Designing a minibinder against Immunity protein 50

The site on Immunity protein 50 from Bacteroidota poses a double chemical problem. Its exposed strands offer backbone groups that need precisely aligned hydrogen-bond partners, while the aromatic, aliphatic and charged side chains around them must be accommodated without spoiling that alignment. All structures and binding effects described here were computed, and none was measured.

Target sequence: MNEFSHRTFKLWAYTVSHSFLILRSPMLFEDLDGYSSETDYNIDIEFTAVEYLDVPYKFTSLKICELLGDVIPLRLQFYSLKLGFKTFQLQTDEGCYYIVAGSYRIGKNRWVSESRINNPSLEYDEILGTSG

Starting 74-residue binder: GRQIIYLKKNAAIEFEEDDDTGDHYLIIIEYDDDGNVIDEQTLQLDEGDYTIEVDDDLVIEVEGDTLTIYKRIN

Modelled complex:
């Protein structure tokens, strides 16, 4: 699964030392509009070996596509030439954004404020998708 | 003007939004070699643009509502 309609995603955290990025679509709590069994969990997208990114702090809906060859924007082709790096396009309601990284995975969790940035021993409830 | 911040490599960045004002904040956390927090800074992203340089290896640009990160190639 690599598509999430009508979910709001935020830049959540980034570690400089490990080039590790988390985007999170935060869970809702039961007194909020839109609360349901479909929104009572976080969706974390973690990217590893991040070489380049340009994303807004907050966006709505997400589909992640790997770009290959000539469809990669010219400004990013230099970063994507390195062995093992991929160019990911984030398609959102607000526009398209780009991350050059080694890989990503998408995990479901119910951690209130924690993430694997500050506690790498945390395990997701379910892996919803992976790059590759 | 652009503000320039210098960091060491052992750091993390967290993003927050004030629910009452809609203002966005970037929290910079620096660690020692044992993983203990030794410093914490808060930047209000709506007040200006920032360049964060990390040990000459990494540049983080904060401009408007967008964050750009790119690694230097040696």
């Amino acid at each position: 699964m690599n598509e999430f309609s009508h979910r709001t995603f935020k830049l959540w955290a980034y570690t400089v030392s490990h080039s590790f990025l988390i985007l999170r679509s935060p869970m809702l709590f039961e007194d909020l509009d839109g609360y349901s069994s479909e929104t009572d969990y976080n969706i974390d997208i973690e990217f590893t070996a991040v070489e380049y990114l340009d994303v807004p702090y907050k966006f709505t809906s997400l589909k992640i596509c790997e770009l290959l060859g000539d469809v990669i924007p010219l400004r990013l082709q230099f970063y994507s030439l390195k062995l093992g790096f991929k160019t990911f396009q984030l398609q959102t309601d607000e526009g398209c954004y780009y991350i050059v990284a080694g890989s990503y995975r998408i995990g479901k969790n119910r951690w209130v404020s924690e993430s694997r940035i500050n506690n790498p021993s945390l395990e997701y409830d379910e892996i919803l998708g992976t790059s590759g | 003007g652009r503000q320039i911040i210098y960091l060491k490599k052992n750091a993390a960045i967290e993003f927050e939004e004030d629910d009452d004002t809609g203002d966005h904040y970037l929290i910079i956390i620096e660690y020692d070699d044992d993983g203990n927090v030794i410093d914490e800074q808060t930047l209000q992203l709506d007040e200006g643009d920032y360049t964060i340089e990390v040990d000459d290896d990494l540049v983080i640009e904060v401009e408007g509502d967008t964050l750009t990160i790119y690694k230097r190639i040696n």

The binder's second strand paired with the backbone around target Trp12 to Val16, and its seventh strand paired with target Leu53 and Val55. Each trial was made from, and ranked against, the best design so far, called the reference.

1. Swapping binder Ile69 to Glu impaired predicted binding. The isoleucine, in the seventh strand, had rested against target Tyr14 and Leu53, and the variant could not be placed reliably. Putting a charge against that nonpolar patch was probably costly.

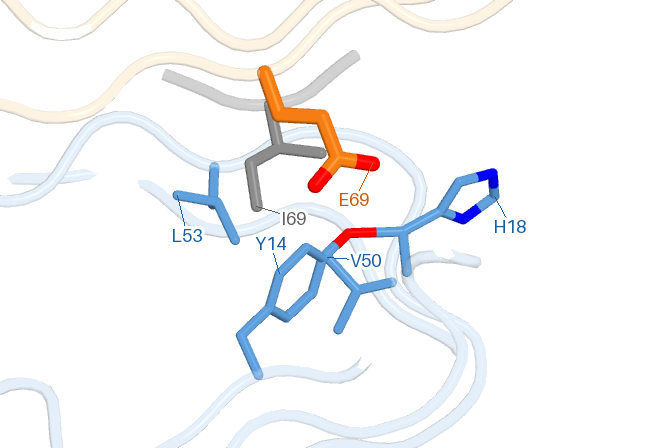
Binder Ile69 to Glu, with the old side chain gray, the new one orange, and target Tyr14, His18, Val50 and Leu53 blue. Throughout, dashed lines are the polar contacts of just the one model drawn; the text follows the consensus of the predictions, so the two can differ.

2. When Lys71 to Tyr was introduced into the binder, binding was predicted to weaken. This seventh-strand lysine had lain against target Glu51, so losing a complementary charge may have mattered. The tyrosine's own contacts were uncertain.

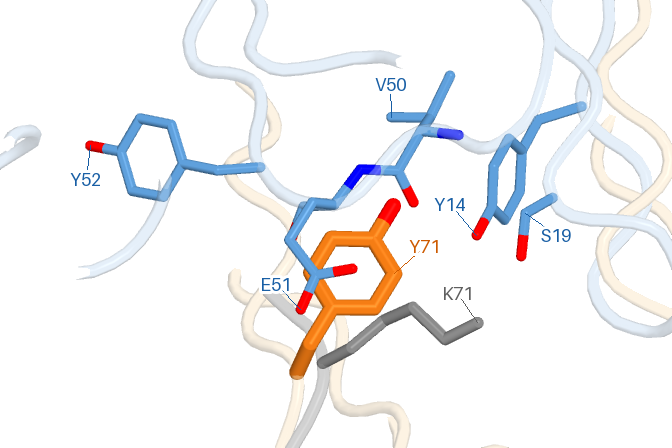
Binder Lys71 to Tyr, overlaid on the reference pose, with target Ser19, Glu51 and Tyr52.

3. Modelling suggested that binder Ala11 to Leu hindered recognition. The alanine, in the second strand, had shared a backbone hydrogen bond with target Val16. Extra bulk may have disturbed that pairing, though no dependable complex emerged to show it.

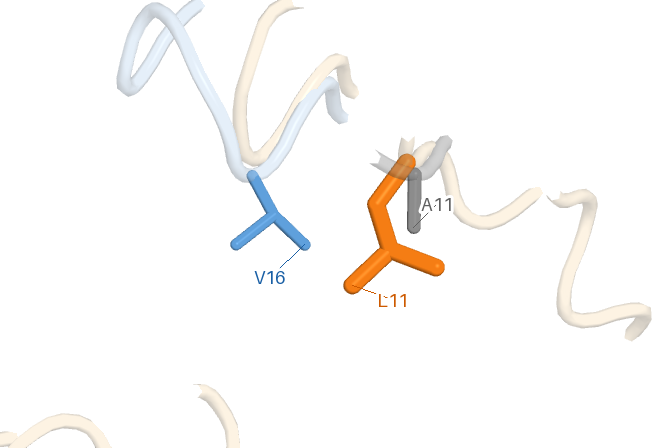
Binder Ala11 to Leu, overlaid on the reference pose, beside target Val16.

4. For the binder carrying Glu14 to Asp and Lys71 to Gly, predicted association was disfavored relative to the reference. Second-strand Glu14 had only grazed target Trp12, Ala13 and Asn118, while glycine removed the side chain that met target Glu51. Both replacements are poor strand formers, but the binding geometry was unresolved and neither could be singled out.

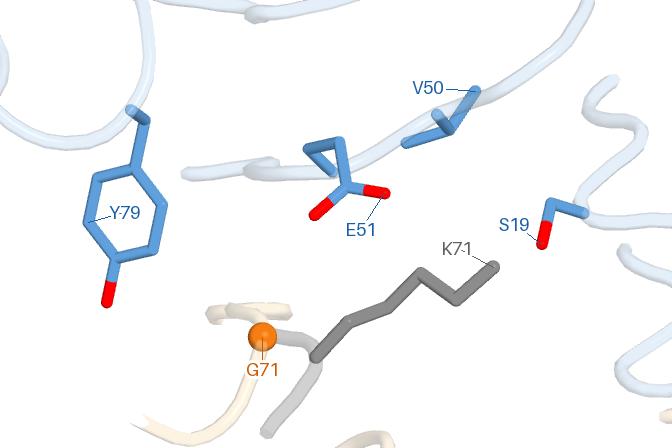
Binder Lys71 to Gly, with target Ser19, Val50, Glu51 and Tyr79.

5. The binder was changed from Ile69 to Thr, and weaker predicted binding followed. No convincing arrangement was found. Threonine kept the branching that suits strands, but was presumably too small and polar to cover target Tyr14 and Leu53.

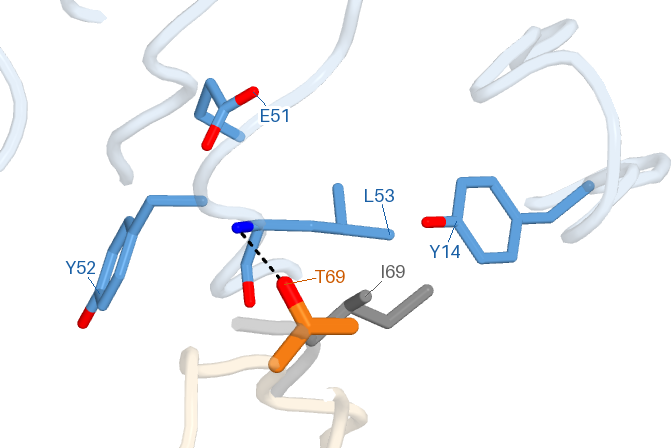
Binder Ile69 to Thr, near target Tyr14, Tyr52 and Leu53.

6. With Ile69 to Tyr introduced, the binder was expected to bind less well. Its placement was again uncertain. Bulk alone apparently did not satisfy target Tyr14 and Leu53, which may have needed a compact aliphatic partner.

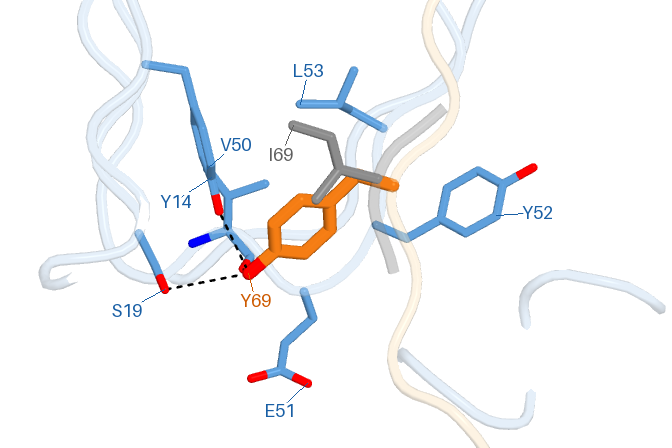
Binder Ile69 to Tyr, near target Tyr14, Val50 and Leu53.

7. Modelling suggested that binder Leu58 to Glu together with Leu67 to Phe enhanced recognition. In the sixth strand, Leu58 had touched target Tyr14 and Val16; glutamate lost the valine but both leaned on the tyrosine and hydrogen-bonded to it. In the seventh strand, Phe67 kept target Leu11 and the backbone bond to Val55, exchanging Leu53 for Tyr57. Either swap could have supplied the gain, and both entered the reference.

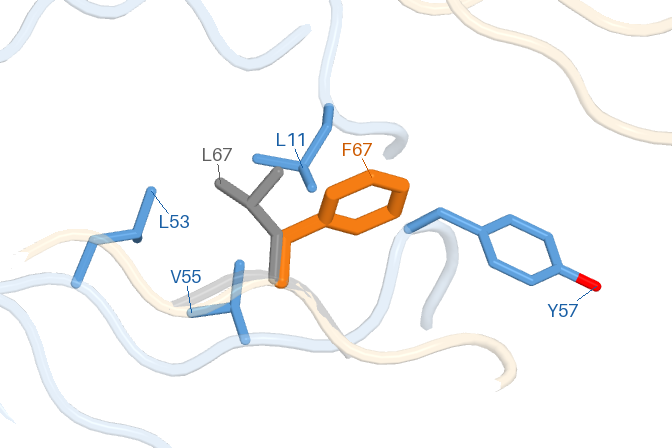
Binder Leu67 to Phe, among target Leu11, Leu53, Val55 and Tyr57.

8. For the binder carrying Ile13 to Leu and Lys71 to Ala, computed association was less favorable than for the reference. Second-strand Leu13 added packing against target Tyr14. Ala71 kept a backbone bond to target Glu51, but lost the lysine's packing there and its hydrogen bond to target Ser19. Those losses plausibly outweighed the added contact.

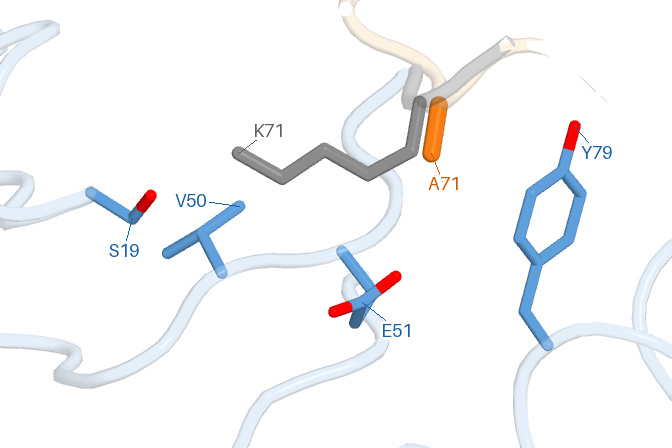
Binder Lys71 to Ala, with target Ser19, Val50, Glu51 and Tyr79.

9. Changing binder Ile13 to Tyr severely impaired predicted binding. The ring reached target Tyr14 and Val16, but binder Lys9 lost its backbone bond to target Ser17, and binder Ala12 left target Thr15. The larger residue may have pried the neighboring backbone away.

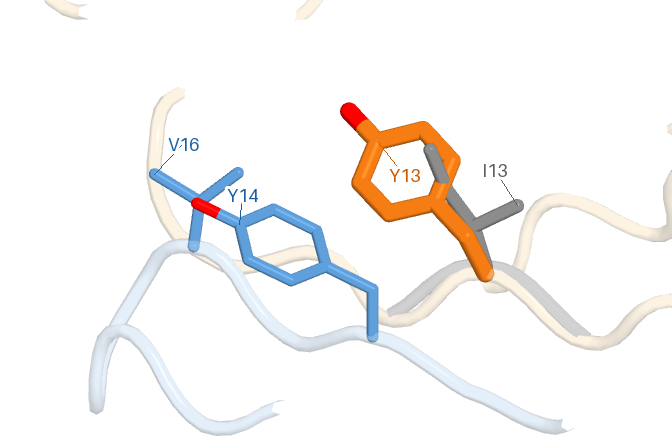
Binder Ile13 to Tyr, beside target Tyr14 and Val16.

10. When Glu14 to Pro, Phe15 to Asp and Tyr70 to Ile were introduced into the binder, binding was predicted to weaken greatly. Glu14 had hydrogen-bonded to target Asn118, Phe15 had covered target Leu11, Trp12 and Ala13, and Tyr70 had met target Tyr52 and Tyr79. The binder now sat differently, and none of the replacements held a lasting contact. Proline's disruption of a strand and the loss of aromatic surface were both plausible causes.

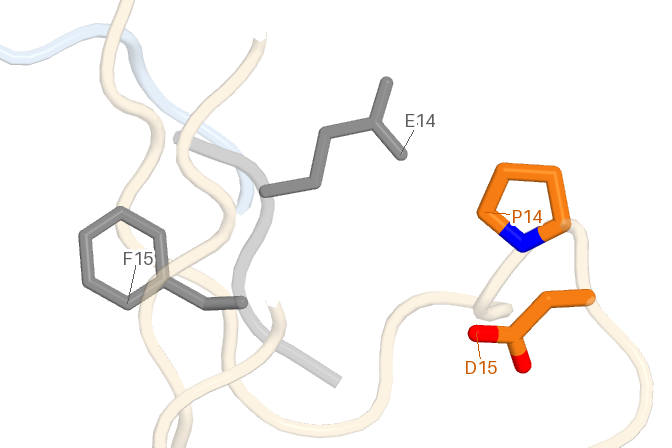
Binder Phe15 to Asp and Glu14 to Pro, with the old binder overlaid on the new pose and no target residue near enough to draw.

11. The calculations suggested that binder Glu58 to Trp hindered recognition. Tryptophan lay against target Val16 and Glu51 but gave up the packing and hydrogen bond at Tyr14. Hydrogen bonds to target Ser19, Asp54 and Asn118 also disappeared elsewhere, and the new packing apparently did not compensate.

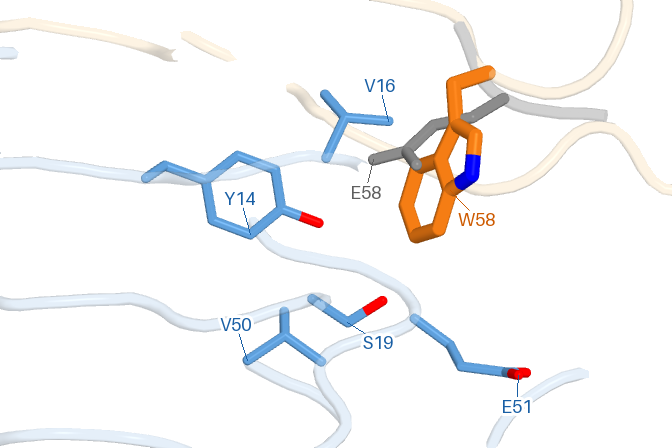
Binder Glu58 to Trp, with target Tyr14, Val16 and Glu51.

12. For the binder carrying Val62 to Asn, predicted association was favored, making it the new reference. Neither residue at this sixth-strand position consistently touched the target, although binder Ile60 now reached target Tyr14. Direct contacts did not explain the gain.

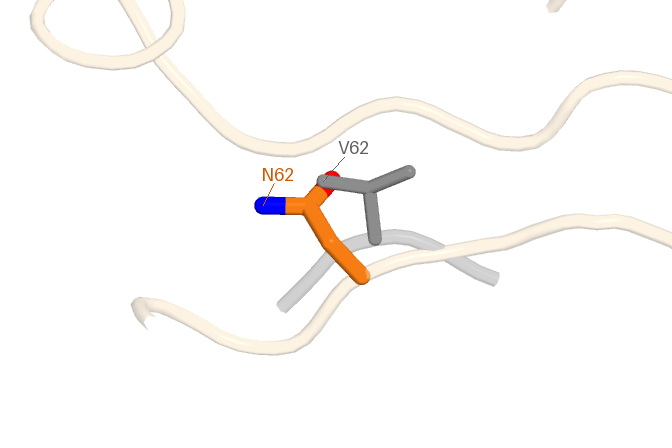
Binder Val62 to Asn, with no target residue near enough to draw.

13. The binder was changed from Glu14 to Trp, and stronger predicted binding followed. Where glutamate had only skimmed the surface, the broad indole settled against target Ala13 and Ile117, probably burying more nonpolar area. Binder Phe15 gained a backbone hydrogen bond to target Lys10, while binder Glu17 lost its salt bridge to that lysine. The swap was carried forward.

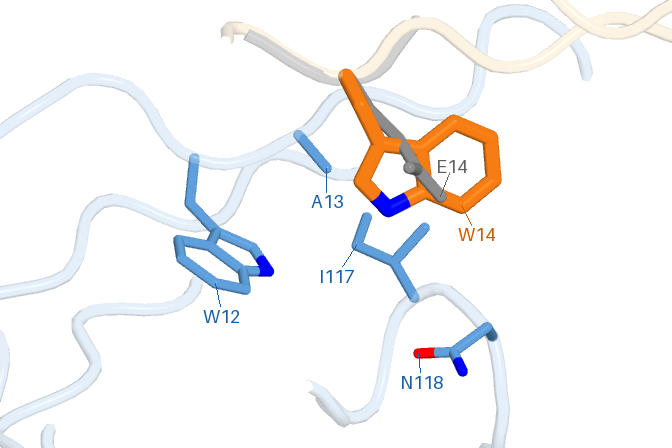
Binder Glu14 to Trp, with target Trp12, Ala13, Ile117 and Asn118.

14. With Asp65 to Gly introduced, the binder was expected to bind far more weakly. This loop position kept its backbone bond to target Tyr57 but no longer had a side chain to rest against it. Binder Phe15 also lost its bond to target Lys10. Added loop flexibility may have compounded those losses.

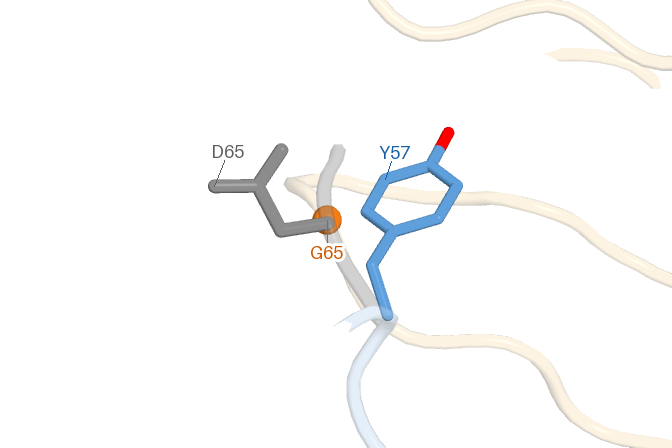
Binder Asp65 to Gly, beside target Tyr57.

15. Modelling suggested that binder Ala12 to Thr, Ile13 to Leu and Phe67 to Leu jointly enhanced recognition. Thr12 touched target Thr15 more lightly than alanine had, Leu13 shifted its packing from target Val16 to Tyr14, and Leu67 kept target Leu11 while releasing Tyr57. Meanwhile, binder Trp14 spread onto target Trp12 and Asn118, and binder Asn62 hydrogen-bonded to target Tyr57. All three swaps joined the reference, their separate contributions unknown.

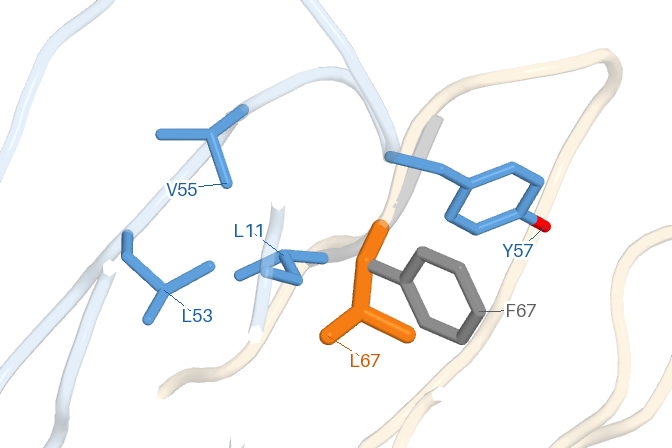
Binder Phe67 to Leu, among target Leu11, Leu53, Val55 and Tyr57.

16. For the binder carrying Ala11 to Phe, Leu67 to Trp and Lys71 to Gln, predicted association was disfavored relative to the reference. Phe11 added packing against target Val16, and Trp67 reached the same partners as leucine. Gln71 contacted target Glu51 and Tyr79 but lacked the lysine's hydrogen bonds to target Ser19 and the Val50 backbone. That loss fitted earlier results at this position, though either added ring could also have hurt.

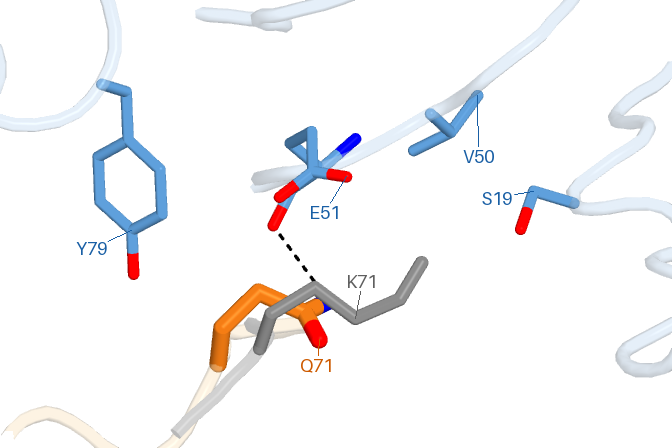
Binder Lys71 to Gln, with target Ser19, Val50, Glu51 and Tyr79.

17. Changing binder Leu13 to Val and Trp14 to Glu sharply impaired predicted binding. The shorter valine kept its backbone bond to target Tyr14 but lost the side-chain contact. Glutamate only brushed the patch of target Trp12, Ala13 and Asn118, and missed Ile117. Together they apparently left the second strand with too little packing.

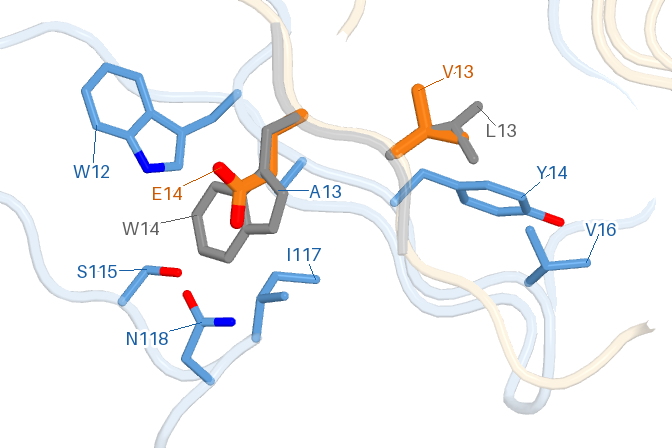
Binder Trp14 to Glu and Leu13 to Val, with target Trp12, Ala13, Tyr14, Ile117 and Asn118.

18. When Ile69 to Leu was introduced into the binder, binding was predicted to stay about the same. Leucine preserved the packing against target Tyr14 and Leu53 and the backbone bond to the latter, suggesting that similar size and hydrophobicity sufficed. The reference kept isoleucine.

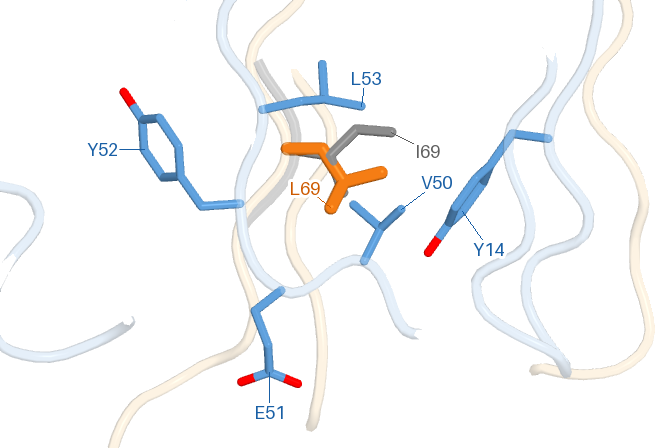
Binder Ile69 to Leu, near target Tyr14, Val50 and Leu53.

The best design overall came from trial 15, with predicted binding far better than at the start. It carried Ala12 to Thr, Ile13 to Leu, Glu14 to Trp, Leu58 to Glu and Val62 to Asn, with position 67 back at leucine.

Final sequence: GRQIIYLKKNATLWFEEDDDTGDHYLIIIEYDDDGNVIDEQTLQLDEGDYTIEVDDDEVIENEGDTLTIYKRIN

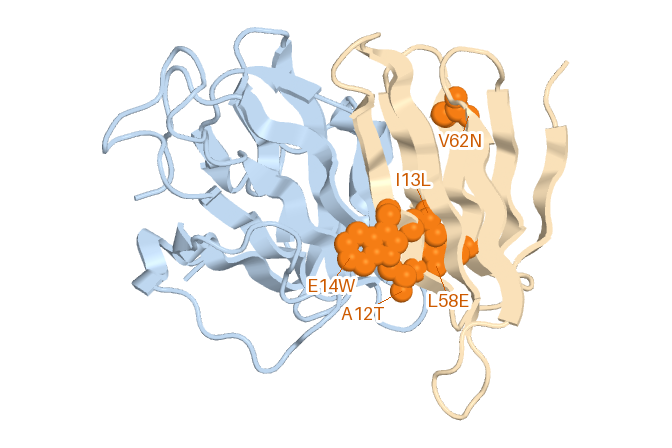
The final complex, with the target pale blue, the binder pale orange and side chains that differ from the start as orange spheres.

For this target, the predictions favor two backbone-paired binder strands with well-fitted side chains. In the second strand, that means tryptophan at 14 over target Ala13 and Ile117, with leucine at 13 and phenylalanine at 15, although the last two choices were tested only in combinations. In the seventh, it means isoleucine or leucine at 69 against target Tyr14 and Leu53, a hydrophobic residue at 67 against target Leu11, and lysine at 71 reaching target Ser19, Val50 and Glu51. Around those strands, the best design placed binder Glu58 at target Tyr14, and binder Asn62 and Asp65 at target Tyr57.

The predictions argue against bulk at binder position 11, tyrosine at 13, tryptophan at 58, glycine at 65, polar residues at 69 and replacing Lys71. They also disfavored proline and aspartate in the paired second strand, tested only alongside other swaps. New packing was not enough in several variants that lost existing hydrogen bonds, so a larger side chain is best judged by what happens to its neighbors too.